The target is a CDI immunity protein domain-containing protein from Gammaproteobacteria, possibly a single domain of it: MRDEFNELGEPKNPEWVIKHCIYRIRTSRYFLAHVEHLIKEGEASGELDWSIHKWDESVGEDYEVEPYEGFMAYVGPGEHGFGFGDDKEFEAYCSETELNDYLLEAMEWYCKKNPEQVDEVEKLKLMLSPLSH

The starting binder is a nanobody (VHH): DVQLVESGGGVVQPGGSLRLSCVASGYTVSSLNMGWYRQAPGKEREKVAHIKTDGSTKYADSAKGRFTISRDESKNTVYLQMNSLRPEDTAAYYCRAADRPRFRSYWGQGTLVTVSS

Here is the predicted structure of the unmutated complex.
């Protein structure tokens, strides 16, 4: 589990914030539900104060943030698990393409751990890459 | 964690009024950005009104001049006063609370408003 955090470097790296949220999704007993909700509704969040939000006007108004392209990832104070000060929080941004790449990697990892779930995972992968005919 | 319970929906004639209530628990309503959304059958959910922690309000064009959002901290409740109701206001109305510092939001179960002659 910690190998991917070690590859991300310190919490100062914007990529760390995004991958931390993916790590929380990967370690959740609700992995498939989180992935589906993120694809369909553009958000995921959970215990230990982490979240990912696709931009829309509601996000801008509700959280009082300036418009961004793609997604914003957030990790709250004292909940990031690396012993940095309790008042530190982190946010970072990624494109939809970058997020989809992270989700595909996570889903492939999940299938290796849960081979009985392959049909459900393939269904979710198709939602990221709609077929054109 | 925040729980939201809407009430006050019902059937009303065009030109009538209703007041929706959203009772919050877990957090005080003055510490949350609160809003009302609605969804008519076959339509996408739309924001109707919101009230921010500083008390400022904003309304959808379809609601301006007819609807008023307010809060009562003593009852931990947010209201939507709906006046001059029209058949096109028929929808399920949902309360939403946003915890700005934590980037988390919560939804109520909804309350149905039907405006029919």
């Amino acid at each position: 589990m910690r190998d991917e955090f070690n590859e991300l470097g310190e919490p100062k790296n914007p990529e760390w914030v995004i991958k931390h949220c993916i790590y929380r999704i990967r370690t959740s007993r609700y992995f498939l539900a989180h992935v589906e909700h993120l694809i369909k509704e553009g958000e995921a969040s959970g215990e230990l104060d982490w979240s990912i939000h696709k931009w829309d006007e509601s996000v801008g108004e509700d959280y009082e943030v300036e418009p961004y392209e793609g997604f914003m990832a957030y990790v709250g104070p004292g909940e990031h698990g690396f012993g940095f000060g309790d008042d530190k929080e982190f946010e970072a941004y990624c494109s939809e393409t970058e997020l989809n790449d992270y989700l595909l990697e996570a889903m492939e990892w999940y299938c290796k751990k849960n081979p009985e779930q392959v049909d459900e995972v393939e269904k979710l992968k198709l939602m990221l890459s709609p077929l054109s005919h | 964690d925040v729980q939201l319970v809407e009430s006050g929906g019902g059937v009303v004639q065009p030109g009538g009024s209703l007041r929706l209530s959203c009772v919050a628990s877990g957090y005080t309503v003055s510490s949350l950005n609160m809003g009302w959304y609605r969804q008519a059958p076959g339509k996408e959910r739309e924001k109707v009104a919101h009230i921010k922690t500083d008390g400022s309000t904003k309304y959808a064009d379809s609601a301006k001049g007819r609807f008023t959002i307010s809060r009562d901290e003593s009852k931990n409740t947010v209201y939507l006063q709906m006046n001059s109701l029209r058949p096109e206001d028929t929808a399920a109305y949902y309360c939403r609370a946003a915890d700005r510092p934590r980037f988390r939001s919560y939804w109520g179960q909804g309350t149905l408003v039907t405006v029919s002659s």

The target site includes a helical stretch (Glu57, Ser58, Glu61, Asp62, Tyr63), strand residues such as Glu43, Ser51, His53, Met72, Tyr74 and Glu91, and loop residues such as Glu47, Leu48, Glu64 and Val65. Numbering is sequential along each chain and follows no antibody scheme.

All structures are predictions, and every effect on binding is computed from them rather than measured. Each step mutates the best design so far, called the reference. The starting nanobody has no reliably predicted position on the target.

## Step 1: Positions 98 and 102

What happens when A98R/R102W moves an arginine within CDR3 and adds a tryptophan?

The variant underperforms the starting design in silico. Neither is placed reliably on the target, so contacts cannot explain the drop.

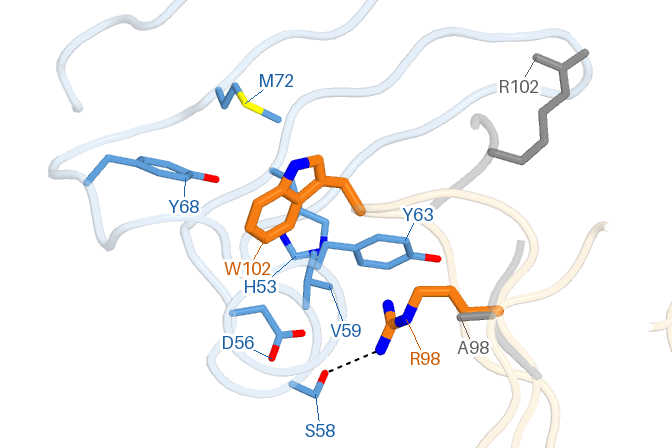
A98R/R102W is overlaid near target His53, Tyr63 and Met72, with old side chains gray, new ones orange and target residues blue. The close-ups each come from a single predicted structure, whose polar contacts are dashed; a bond that most other predictions lack is treated as absent in the text.

## Step 2: Positions 33 and 96

How does N33R/R96N, which swaps residues between CDR1 and CDR3, fare?

It ranks lower. Net charge is unchanged, which suggests that side-chain placement matters, but the binding geometry is too uncertain to say how.

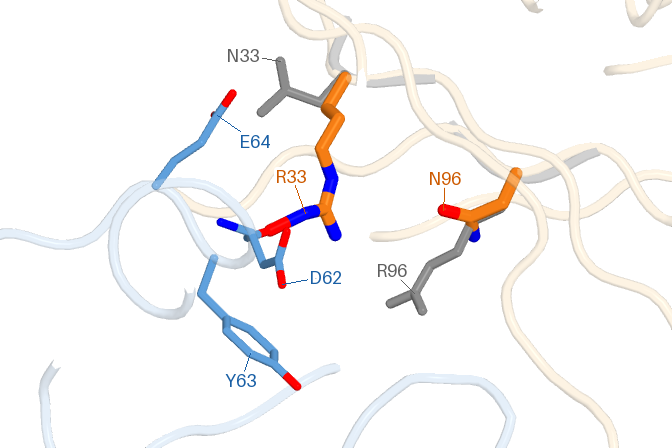
N33R/R96N is overlaid beside target Asp62, Tyr63 and Glu64.

## Step 3: Positions 103 and 104

F103K/R104M removes an aromatic ring from CDR3 and shifts a positive charge by one position. What follows?

The ranking hardly moves, and no dependable complex emerges. The starting design remains the reference.

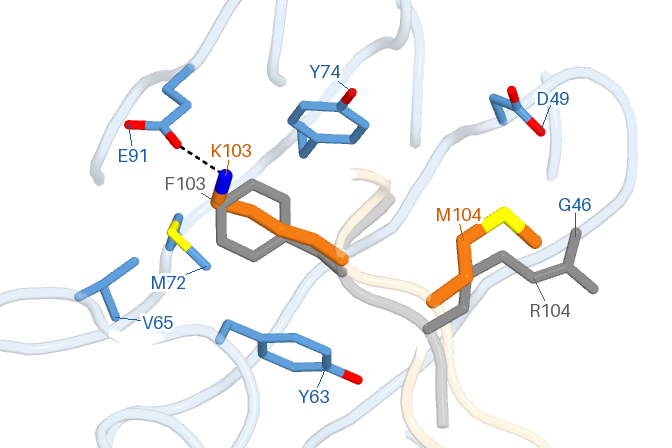
F103K/R104M appears with target Asp49, Tyr63, Tyr74 and Glu91.

## Step 4: Positions 100 and 103

What comes of putting flexible glycine and polar glutamine into CDR3 with R100G/F103Q?

This pair underperforms in silico. Losing a charge and a ring may remove useful binding groups, though there are no trustworthy contacts to confirm it.

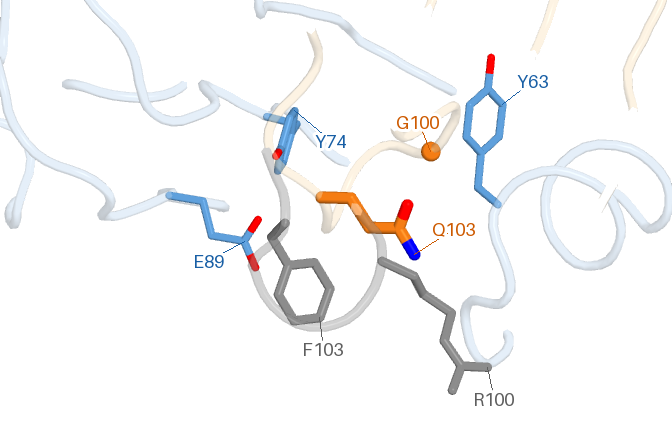
R100G/F103Q is overlaid near target Tyr63, Tyr74 and Glu89.

## Step 5: Positions 101 and 104

How do two branched, hydrophobic side chains in CDR3, P101I/R104V, affect the design?

It ranks about level with the reference, and its placement stays unresolved. Neither mutation is kept.

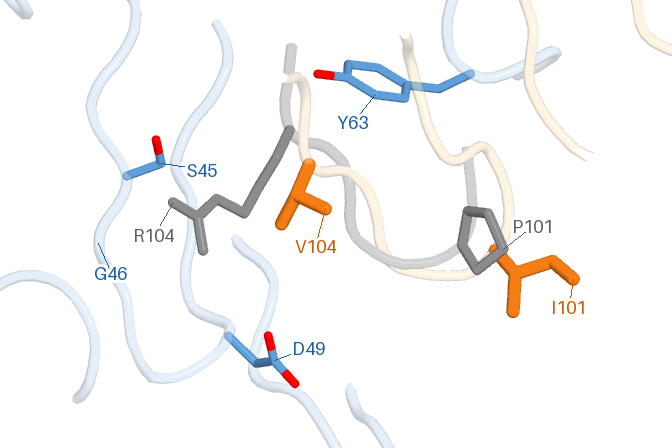
P101I/R104V is shown with target Ser45, Gly46, Asp49 and Tyr63.

## Step 6: Positions 100 and 103

R100K/F103Y exchanges one positive CDR3 residue for another and adds a hydroxyl to a ring. What is the effect?

The variant outperforms the start in silico and becomes the reference. The model now places the nanobody with confidence. Its Lys100 lies against target Tyr63 and Glu64, forming a salt bridge with the latter.

Binder Tyr103 nestles among target Tyr63, Val65, Met72, Tyr74 and Glu91 and hydrogen-bonds to Glu91, while its backbone bonds to Ser51 and His53. Tyrosine plausibly suits a largely hydrophobic patch with an acid at its edge, although the two mutations' contributions cannot be separated.

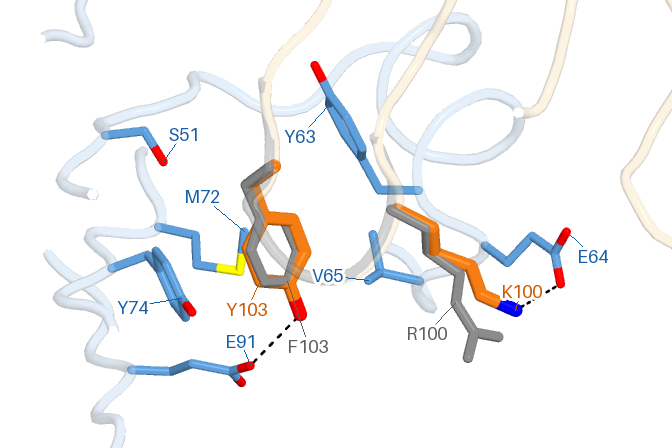
R100K/F103Y is shown among target Tyr63, Glu64, Met72, Tyr74 and Glu91.

## Step 7: Positions 102 and 104

What if R102W/R104L makes two CDR3 arginines hydrophobic?

The design ranks far lower and is set aside. In the reference, binder Arg102 forms a salt bridge with target Asp49, while binder Arg104 only grazes the surface. The variant has no reliable placement. Arg102 has more contact to lose, making it the likelier cause, but this is an inference.

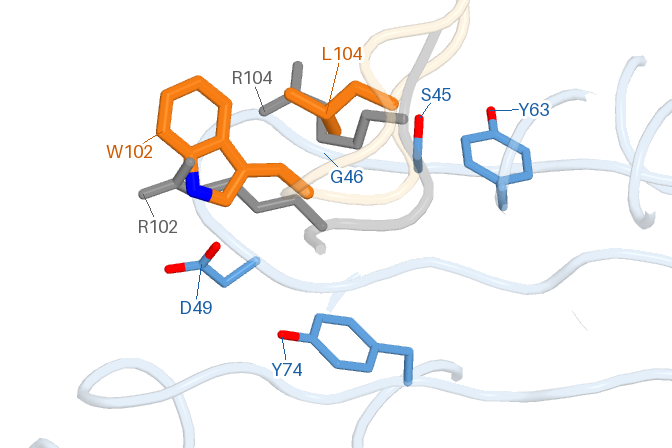
R102W/R104L appears near target Ser45, Asp49, Tyr63 and Tyr74.

## Step 8: Positions 33 and 101

Where does N33R/P101M rank, with arginine in CDR1 and methionine in CDR3?

It roughly ties with the reference and is not carried forward. Binder Asn33 hydrogen-bonds to target Glu64 and the Asp62 backbone. Arg33 instead bonds to the Glu61 backbone and forms salt bridges with Glu61 and Asp62. Meanwhile, binder Pro101's backbone hydrogen bond to target Tyr74 gives way to faint methionine contacts. Gains and losses may cancel, or the new salt bridges may barely repay the cost of shedding water.

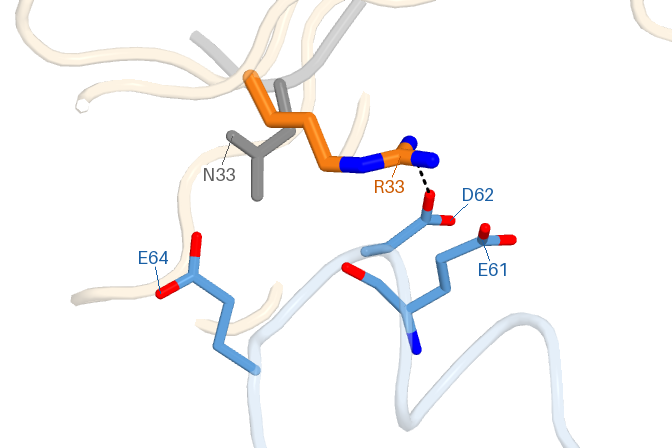
N33R is shown with target Glu61, Asp62 and Glu64.

## Step 9: Positions 33 and 50

How does the design respond to N33Y/H50K, a ring in CDR1 and a lysine in CDR2?

It underperforms heavily in silico, so the reference stands. Binder Asn33's hydrogen bonds and His50's packing against target Glu61 give way to an uncertain complex. The larger or longer replacements may fit poorly beside the helix, even though lysine's charge complements it.

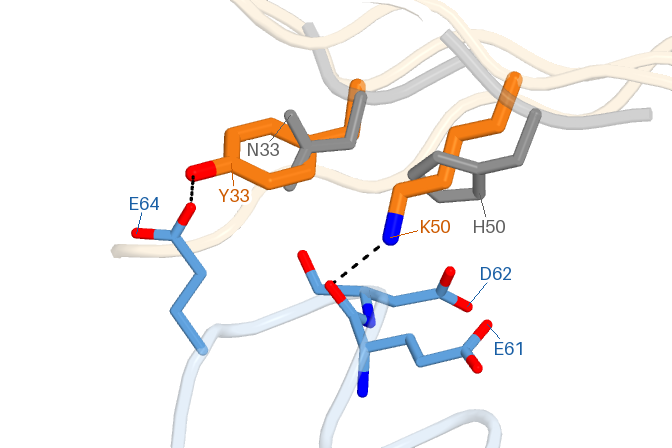
N33Y/H50K appears beside target Glu61, Asp62 and Glu64.

## Step 10: Positions 52 and 101

K52Y/P101D trades a CDR2 lysine for tyrosine and a CDR3 proline for aspartate. How does it compare?

It ranks higher, and both mutations join the reference. Binder Lys52 only brushes target Glu61 and Glu64, whereas Tyr52 rests against both, perhaps because a broad ring covers their side chains better. Binder Asp101 loses proline's backbone bond to target Tyr74 and makes little contact.

Elsewhere, binder Asn33 and His50 gain hydrogen bonds to the target's Glu61 backbone, and Asn33 packs against Asp62. Binder Lys100 loses its salt bridge, and Ser105 its backbone bond to target Tyr63. A closer fit along the helix may outweigh these losses, though neither mutation is tested alone.

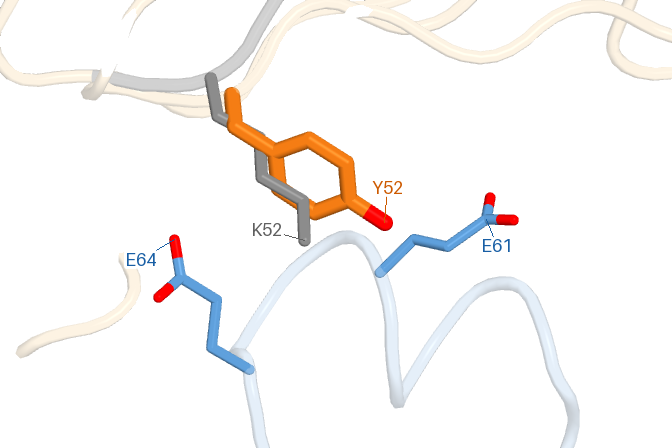
K52Y is shown with target Glu61 and Glu64.

## Step 11: Positions 96 and 102

What results when R96N/R102G replaces two CDR3 arginines with smaller, neutral residues?

The variant ranks far below the reference and is dropped. Binder Arg96's salt bridges to target Glu43 and Asp62 disappear, as does Arg102's to Asp49, and the model no longer settles on a complex. Lost charge pairing is a plausible cause, and glycine may also loosen the loop.

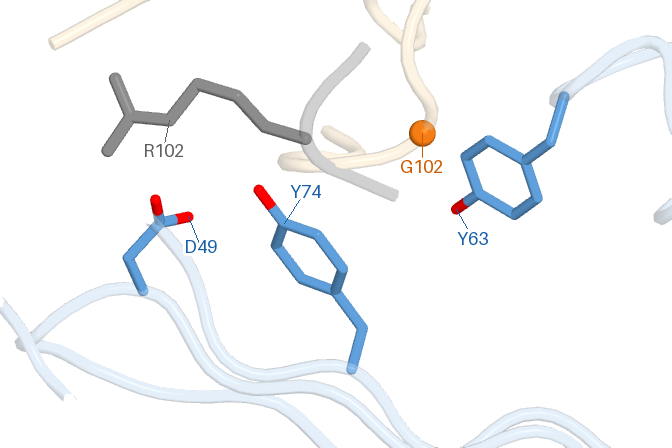
R102G is overlaid near target Asp49, Tyr63 and Tyr74.

## Step 12: Positions 96 and 100

How do methionine and histidine perform in CDR3 as R96M/K100H?

They underperform in silico and are not kept. Binder Met96 touches target Asp62 but cannot reproduce arginine's salt bridges. His100, like the lysine it replaces, lies against target Tyr63 and Glu64. Nearby contacts shift too: binder Tyr37 switches its hydrogen bond from target Ser58 to Asp62, and binder His50 loses its bond to the Glu61 backbone. Every pair that removes Arg96 ranks lower, which suggests that its charge matters without isolating it.

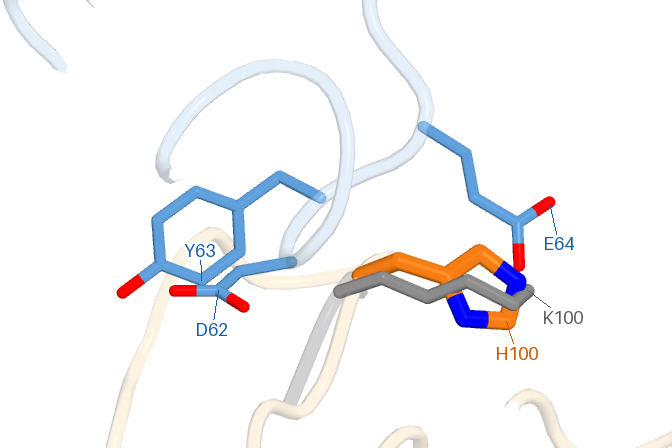
K100H appears with target Asp62, Tyr63 and Glu64.

## Step 13: Positions 98 and 103

A98K/Y103H lengthens one CDR3 side chain and shrinks another. What is the result?

The design ranks much lower, leaving the reference unchanged. Binder Ala98 sits against target Asp62 and Tyr63, where lysine may lack room. Histidine may neither fill binder Tyr103's patch nor reach target Glu91. With the variant's placement unreliable, both explanations remain tentative.

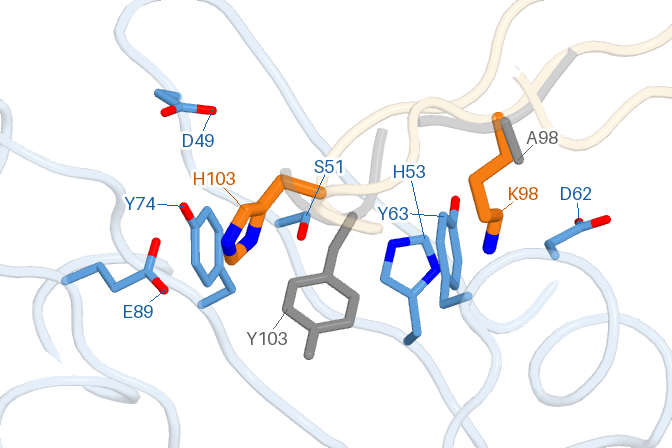
A98K/Y103H is overlaid near target Ser51, His53, Asp62, Tyr63 and Tyr74.

## Step 14: Positions 99 and 104

What happens when D99L/R104F turns two charged CDR3 residues hydrophobic?

The variant outperforms the reference by a wide margin in silico and replaces it. Binder Arg104's hydrogen bond to the target Gly46 backbone is exchanged for Phe104 packing against Ser45, Glu47 and Leu48. Binder Leu99, like the aspartate before it, makes only glancing contact.

Binder Lys100 regains its salt bridge with target Glu64. Binder Arg102 gives up its bridge to Asp49, instead lying against target Leu48 and bonding to its backbone. Better packing around Leu48 is a plausible explanation, but removing a negative charge near an acidic target could also contribute.

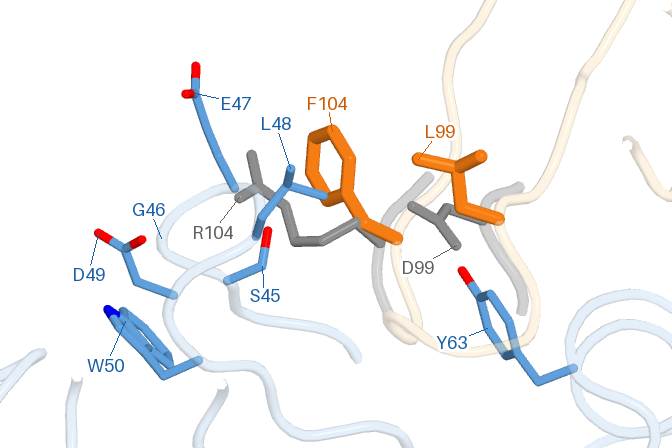
D99L/R104F is shown with target Ser45, Glu47, Leu48 and Tyr63.

## Step 15: Positions 50 and 99

How does H50R/L99M fare, with arginine in CDR2 and methionine in CDR3?

It ranks far lower and is discarded. In the reference, binder His50 packs against target Glu61 and bonds to its backbone, while Leu99 scarcely meets the target. The variant cannot be placed confidently. As in step 9, a long, positive side chain may fit poorly at position 50, though both steps include a second mutation.

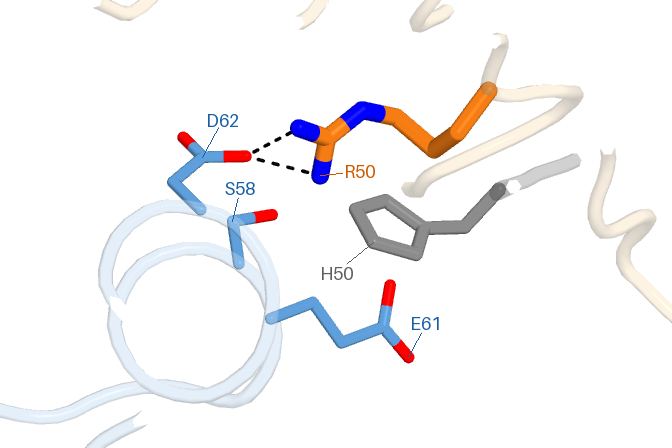
H50R appears beside target Ser58, Glu61 and Asp62.

## What the predictions favor

The best design comes from step 14, carries K52Y/D99L/R100K/P101D/F103Y/R104F and ranks far above the start: DVQLVESGGGVVQPGGSLRLSCVASGYTVSSLNMGWYRQAPGKEREKVAHIYTDGSTKYADSAKGRFTISRDESKNTVYLQMNSLRPEDTAAYYCRAALKDRYFSYWGQGTLVTVSS

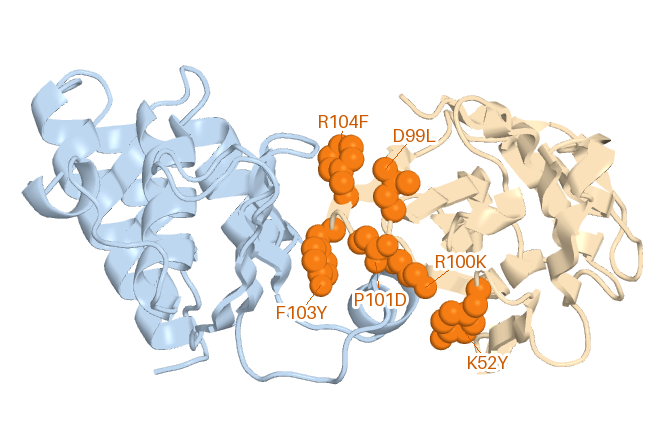
The final complex shows the target in pale blue and the binder in pale orange, with side chains that differ from the start as orange spheres.

The predictions favor positive charges at particular places on this acidic surface. Binder Arg96 pairs with target Glu43 and Asp62, Lys100 with Glu64, framework Lys47 with Glu61 and Asp62, and Lys58 with Glu57 and Glu61. Retaining binder Arg102 is also favored, though its final partners are target Leu48 and Tyr74 rather than an acid.

Aromatic binder residues supply much of the modelled packing: Tyr103 in the patch around target Met72, Tyr74 and Glu91, Phe104 beside Leu48, and Tyr52 against Glu61 and Glu64. Along the target helix, the predictions favor a small residue at binder position 98 and hydrogen-bonding residues such as Asn33 and His50, with arginine apparently tolerated at 33.

They disfavor designs that remove binder Arg96 or Arg102, replace Tyr103 with histidine, or put long, positive side chains at 50 or 98. Because the mutations all come in pairs, these preferences are inferred. Together they suggest that added positive charge alone does not improve predicted binding, and that each side chain must also fit its part of the site.